The target is a ubiquitin-like protein from Mesangiospermae, possibly a single domain of it.

Target sequence: MIEVVLNDRLGKKVWVKCNDDDLKKLAAAQTGTRADKIRIQKWYTVYKDHITLRDYEIHDGMGLDLYYN

Starting minibinder sequence: PRLRLVRVRVDRFPESIEIRVMARPARGSDGAVPMDGDFDLRRRTLTVEIGGPMPPGRPRPRWRLVTIPVPFDPSPADLVRLMLDAARRVLAQ

All structures here are predicted, and every verdict on binding is computed from them rather than measured.

The first mutant changes binder phenylalanine 13 to glutamine and aspartate 36 to leucine. In the starting design, the initial reference, Phe13 rests against target Leu10 and Gly11, while Asp36 forms a salt bridge with target Lys42 and both hydrogen-bonds and packs with Trp43. The calculation strongly disfavors the pair and yields no reliable complex. Leucine cannot make aspartate's polar bonds, though either edit could be responsible.

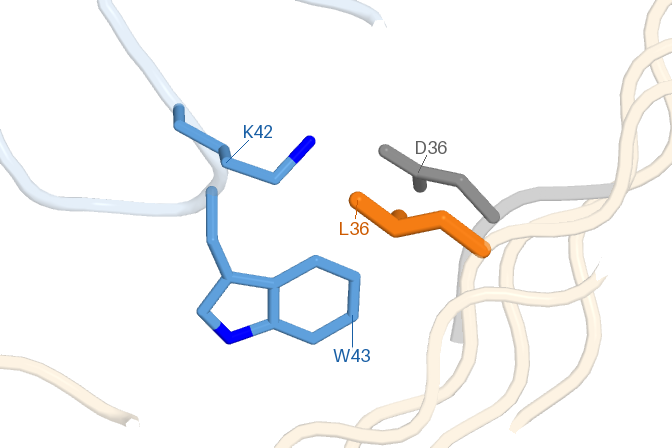
Aspartate 36 to leucine beside target Lys42 and Trp43, with the old side chain gray, the new one orange and target residues blue. Each close-up shows one of several predicted models, with close polar atoms joined by dashes; the description keeps to bonds found in a majority of the models.

The next edits are glutamate 18 to leucine and isoleucine 50 to valine. Glu18 hydrogen-bonds to target Asn7 and pairs with Arg9 and Lys13; Ile50 has no steady contact. This mutant is a better predicted binder and becomes the reference. Leu18 lies against target Asn7 and Arg9, and binder Phe13 also reaches that arginine, while Val50 stays uninvolved. Nonpolar packing may serve this site better than salt bridges, which carry a cost in shedding water.

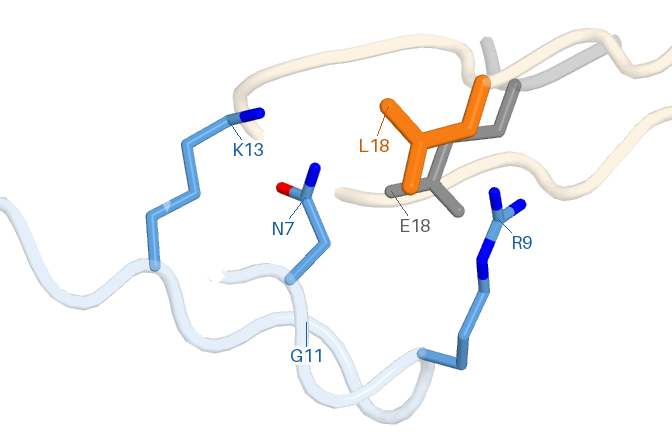
Glutamate 18 to leucine, with target Asn7, Arg9 and Lys13.

Arginine 60 to lysine and tryptophan 63 to lysine alter a binder loop. Arg60 contacts target Thr45, Tyr56 and the Asp55 backbone, and Trp63 covers target Lys42, Trp43 and Met62. The edits are predicted to be severely damaging. No binding arrangement emerges with confidence, plausibly because lysine replaces neither the flat guanidinium group nor the broad indole ring.

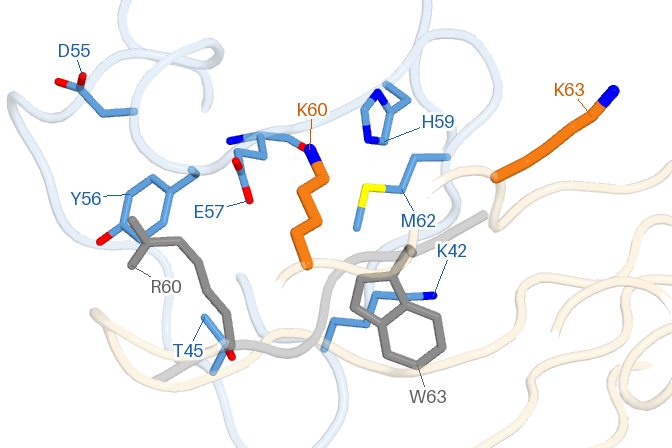
Arginine 60 and tryptophan 63 to lysine, overlaid on the reference pose near target Lys42, Thr45, Tyr56 and Met62.

Aspartate 11 to isoleucine accompanies tryptophan 63 to histidine. Asp11 forms a salt bridge with target Arg9, and Trp63 sits on the patch around target Trp43. By the model, this mutant is far less likely to bind, and its placement is uncertain. The lost charge and the smaller, more polar ring could both contribute.

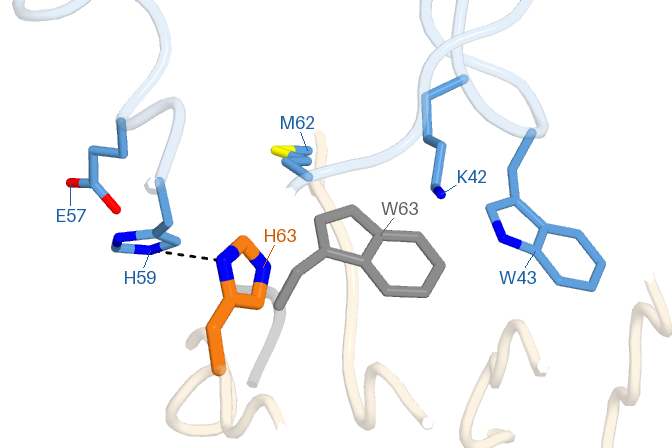
Tryptophan 63 to histidine, with target Lys42, Trp43 and Met62.

Leucine 18 to phenylalanine and leucine 65 to phenylalanine replace residues that touch target Asn7 and Arg9, and target Gly61, respectively. Predicted binding is much worse. Phe18 holds no steady contact, Phe65 shifts to target His59, and binder Asp11 and Phe13 both lose target Arg9. The rings may fit poorly where the leucines sat.

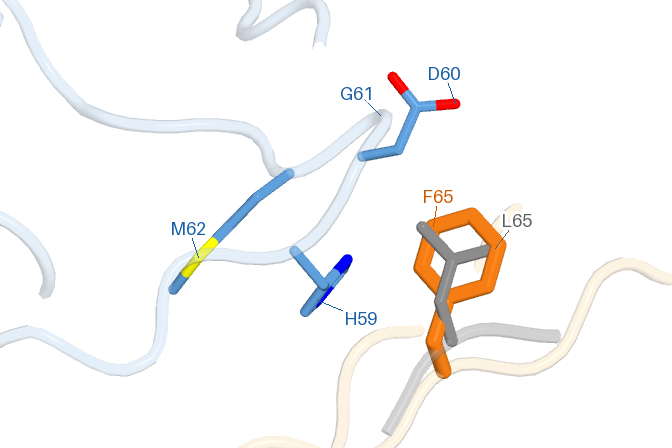
Leucine 65 to phenylalanine, with target His59 through Met62.

Aspartate 36 to proline comes with glutamate 49 to glutamine. Both acids pair with target Lys42; Asp36 also bonds to target Trp43, and Glu49 meets target Met62 and the Gly63 backbone. The mutant is heavily disfavored by the calculation, which cannot place it reliably. Neutralizing both partners of Lys42 is a likely cause, and proline may also distort the strand.

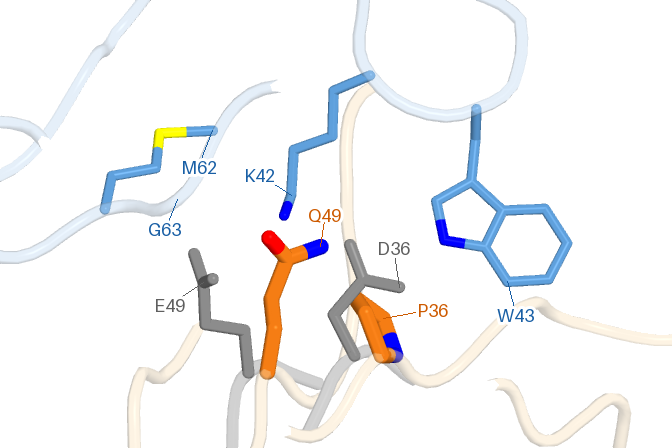
Glutamate 49 to glutamine and aspartate 36 to proline, overlaid on the reference pose near target Lys42, Trp43, Met62 and Gly63.

Another mutant combines aspartate 11 to tyrosine, at the salt bridge with target Arg9, and proline 59 to leucine, at a loop position without steady contact. It is a poorer predicted binder. Neither new residue engages the target, and binder Leu18 also loses target Arg9, suggesting that Asp11 helps hold that arginine in place.

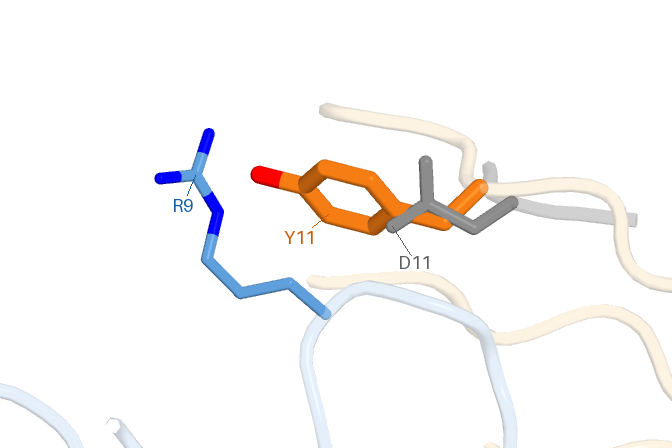
Aspartate 11 to tyrosine, with target Arg9.

Alanine 32 to isoleucine, in a loop, and threonine 67 to arginine, on the fifth strand, change residues with no lasting target contact. The calculation favors this mutant, which is carried forward as the reference. Ile32 only grazes target Tyr44, as Arg67 does target Gly61, but binder Met54 now settles against Tyr44. That indirect gain may matter, although neither edit can be credited alone.

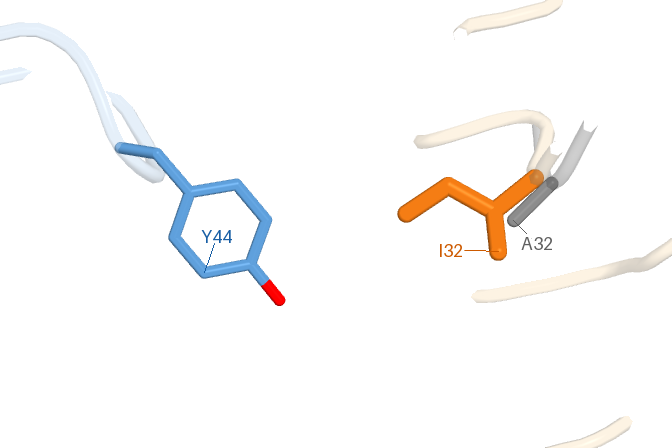
Alanine 32 to isoleucine, with target Tyr44.

Methionine 22 to leucine and leucine 65 to tyrosine affect contacts with target Trp43 and Gly61, respectively. The mutant is predicted to bind worse. Leu22 retains Trp43 and binder Ile32 packs more fully against target Tyr44, but Tyr65 trades Gly61 for target His59. As with phenylalanine, a ring seems ill suited to this target loop.

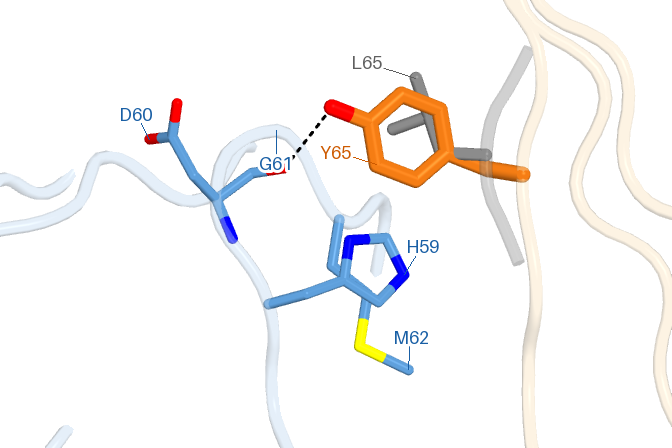
Leucine 65 to tyrosine, with target His59 through Met62.

Leucine 18 to threonine, tryptophan 63 to tyrosine and leucine 82 to arginine are made together. Leu18 touches target Asn7, Trp63 covers target Lys42, Trp43 and Met62, and helical Leu82 has no steady target partner. The model finds binding much less likely. Tyr63 keeps the same neighbors, whereas Thr18 disengages and binder Phe13 loses target Arg9. Weaker packing there may be the cause, but the smaller ring or a disturbed helix cannot be excluded.

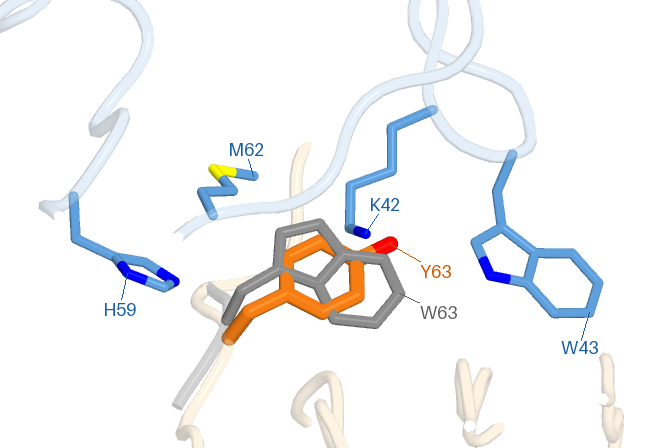
Tryptophan 63 to tyrosine, with target Lys42, Trp43 and Met62.

Aspartate 36 to glutamate and glutamate 49 to valine return to the acids paired with target Lys42. The result is a far poorer predicted binder, with no dependable docking geometry. Valine removes one charge, and the longer glutamate may misplace the other.

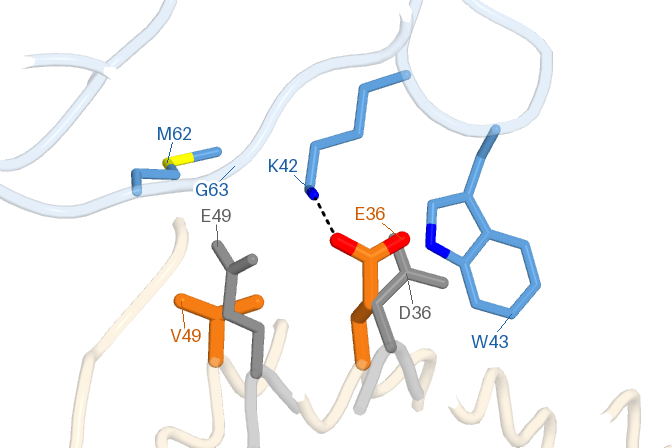
Aspartate 36 to glutamate and glutamate 49 to valine, with target Lys42, Trp43, Met62 and Gly63.

Glutamate 49 to arginine is paired with arginine 67 to lysine. Glu49 bridges to target Lys42, while Arg67 merely brushes target Gly61. These edits are predicted to be highly damaging, and the complex is left ill defined. Charge reversal beside Lys42 seems a likelier explanation than the conservative exchange at position 67.

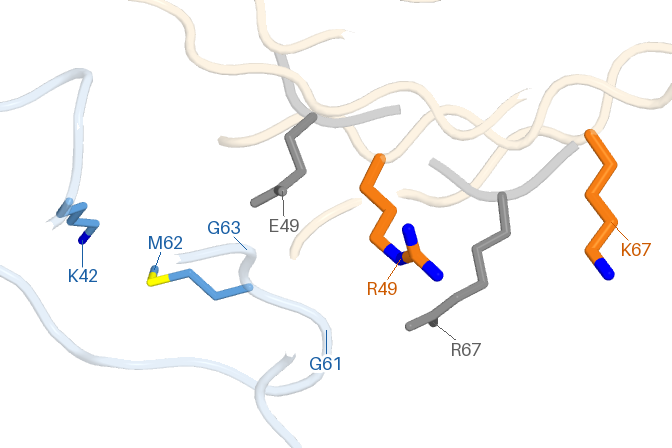
Glutamate 49 to arginine and arginine 67 to lysine, with target Lys42 and Gly61 through Gly63.

Aspartate 36 to phenylalanine and tryptophan 63 to glutamate replace two residues that each touch target Lys42 and Trp43. The mutant is predicted to bind far worse and has no trustworthy orientation. It still supplies an acid and a ring, so their exact positions probably matter.

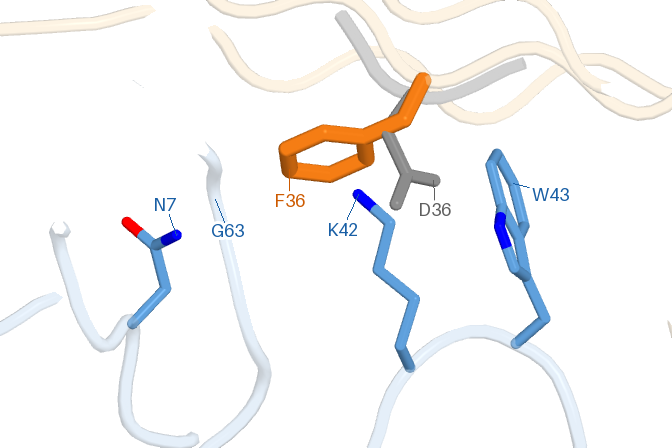
Aspartate 36 to phenylalanine, with target Asn7, Lys42, Trp43 and Gly63.

Serine 16 to threonine joins leucine 65 to phenylalanine. Ser16 lightly touches target Lys13, and Leu65 lies on target Gly61. The calculation disfavors the combination. Thr16 gains packing with Lys13, but Phe65 again leaves Gly61 for target His59, adding to the suspicion that contact with the glycine is worth keeping.

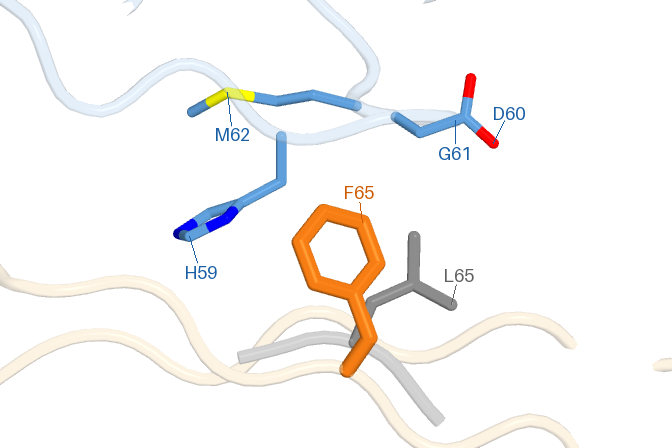
Leucine 65 to phenylalanine beside target His59, Asp60, Gly61 and Met62.

Phenylalanine 13 to isoleucine is tested with aspartate 36 to glutamate. Phe13 spans target Arg9, Leu10 and Gly11, and Asp36 links target Lys42 and Trp43. Modelled binding is much poorer. Ile13 touches target Gly11 and Lys13; Glu36 keeps the Trp43 hydrogen bond but loses Lys42 and approaches target Asp65. One extra methylene thus appears to exchange attraction for repulsion, though Ile13 may share the blame.

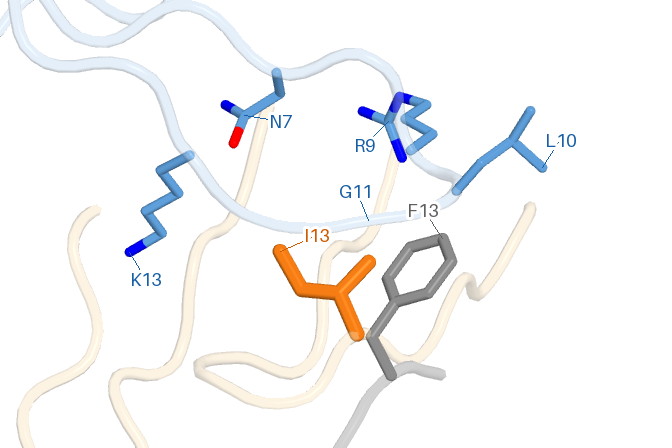
Phenylalanine 13 to isoleucine, with target Arg9, Leu10, Gly11 and Lys13.

The following mutant changes phenylalanine 13 to aspartate, proline 53 to isoleucine and leucine 65 to methionine. Phe13 lies along target Arg9 through Gly11, Pro53 has no steady contact, and Leu65 touches target Gly61. The set is predicted to be advantageous and enters the reference. Asp13 keeps Gly11 and forms a salt bridge with target Lys13, to which binder Ser16 now hydrogen-bonds. Met65 reaches target His59 without giving up Gly61, while Ile53 remains unengaged. Both the new charge pair and methionine's flexibility may help.

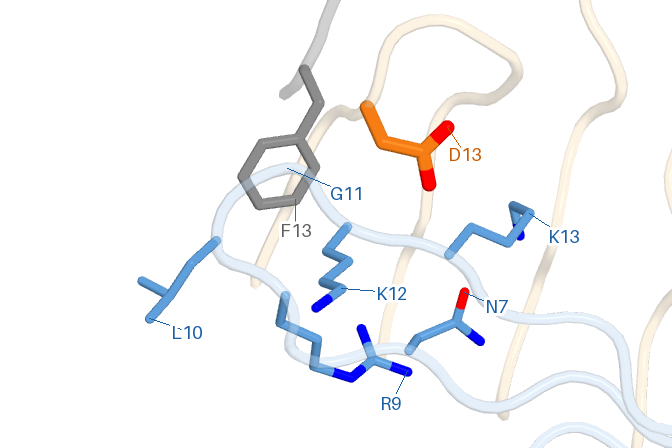
Phenylalanine 13 to aspartate, with target Asn7 and Arg9 through Lys13.

Aspartate 11 to serine and valine 21 to glutamate come next. Asp11 packs and pairs with target Arg9, and Val21 skims target Trp43. By the model, the mutant is less likely to bind. Glu21 remains marginal, but Ser11 makes no steady contact and binder Leu18 again loses the arginine, consistent with an organizing role for Asp11.

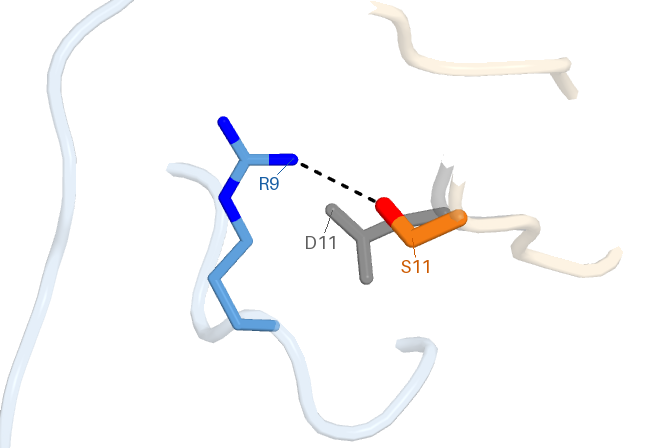
Aspartate 11 to serine, with target Arg9.

Methionine 54 to glutamine and arginine 62 to tyrosine alter loop residues that, respectively, lean on target Tyr44 and pair with target Glu57. The calculation strongly disfavors them. Tyr62 touches Glu57 without a salt bridge, and Gln54 disengages. Binder Arg58 switches from Tyr44 to Glu57, and binder Arg60 loses target Thr45, so reduced packing along this target loop may explain the decline.

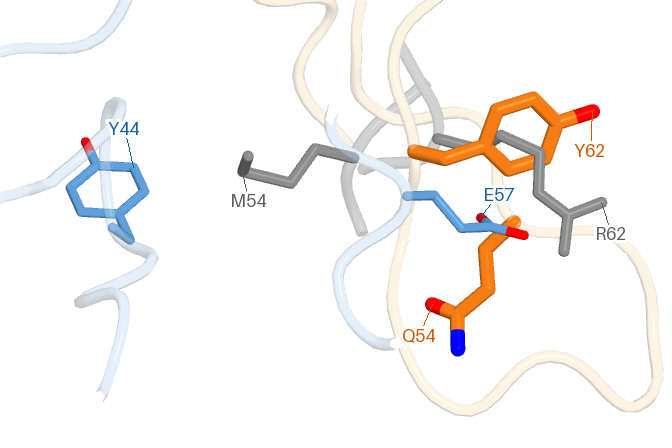
Arginine 62 to tyrosine and methionine 54 to glutamine, with target Tyr44 and Glu57.

Proline 34 to lysine is combined with glutamate 49 to lysine. Pro34 rests on target Trp43, and Glu49 engages target Lys42, His59, Met62 and Gly63. This mutant is a much poorer predicted binder, for which no convincing complex is found. Added positive charge near Lys42 and lost packing on Trp43 are both plausible causes.

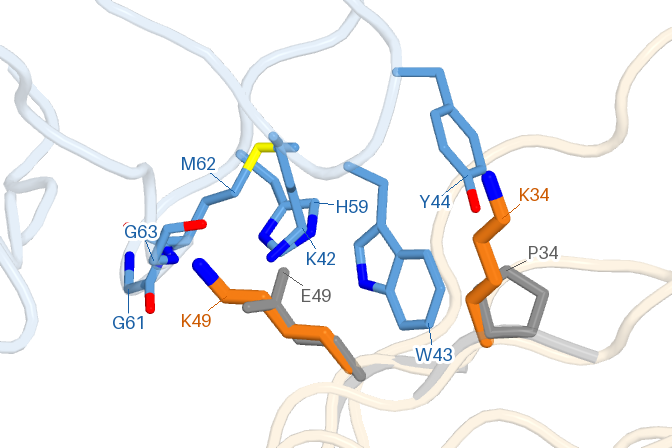
Glutamate 49 and proline 34 to lysine, overlaid on the reference pose near target Lys42, Trp43, His59 and Met62.

The best design overall is the reference carrying Asp13, Leu18, Ile32, Val50, Ile53, Met65 and Arg67. It is predicted to bind far better than the starting design, through a confidently modelled interface.

Final sequence: PRLRLVRVRVDRDPESILIRVMARPARGSDGIVPMDGDFDLRRRTLTVEVGGIMPPGRPRPRWRMVRIPVPFDPSPADLVRLMLDAARRVLAQ

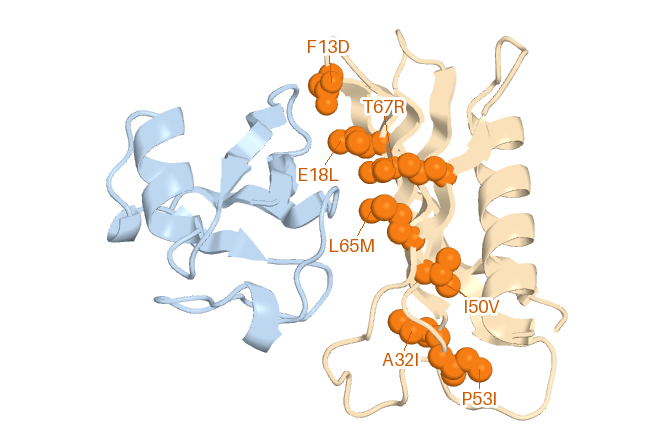
The final complex, with the target pale blue, the binder pale orange and side chains that differ from the start as orange spheres.

Because edits always came in groups, the preferences of individual positions are inferences. The predictions favor a binder centered on target Lys42 and Trp43, with Asp36 and Glu49 pairing with the lysine, and Trp63, Met22 and Pro34 packing around the tryptophan. Near target Arg9 and Lys13, they favor acids at binder positions 11 and 13, respectively, and a medium-sized aliphatic residue, leucine, at 18. Elsewhere they favor nonpolar Met54 on target Tyr44, Arg60 and Arg62 toward target Asp55 through Glu57, and flexible Met65 across target His59 and Gly61. They argue against neutralizing or reversing the acids at binder positions 11, 36 and 49, lengthening Asp36, replacing Trp63 with smaller or charged residues, and placing aromatic rings at 18 or 65.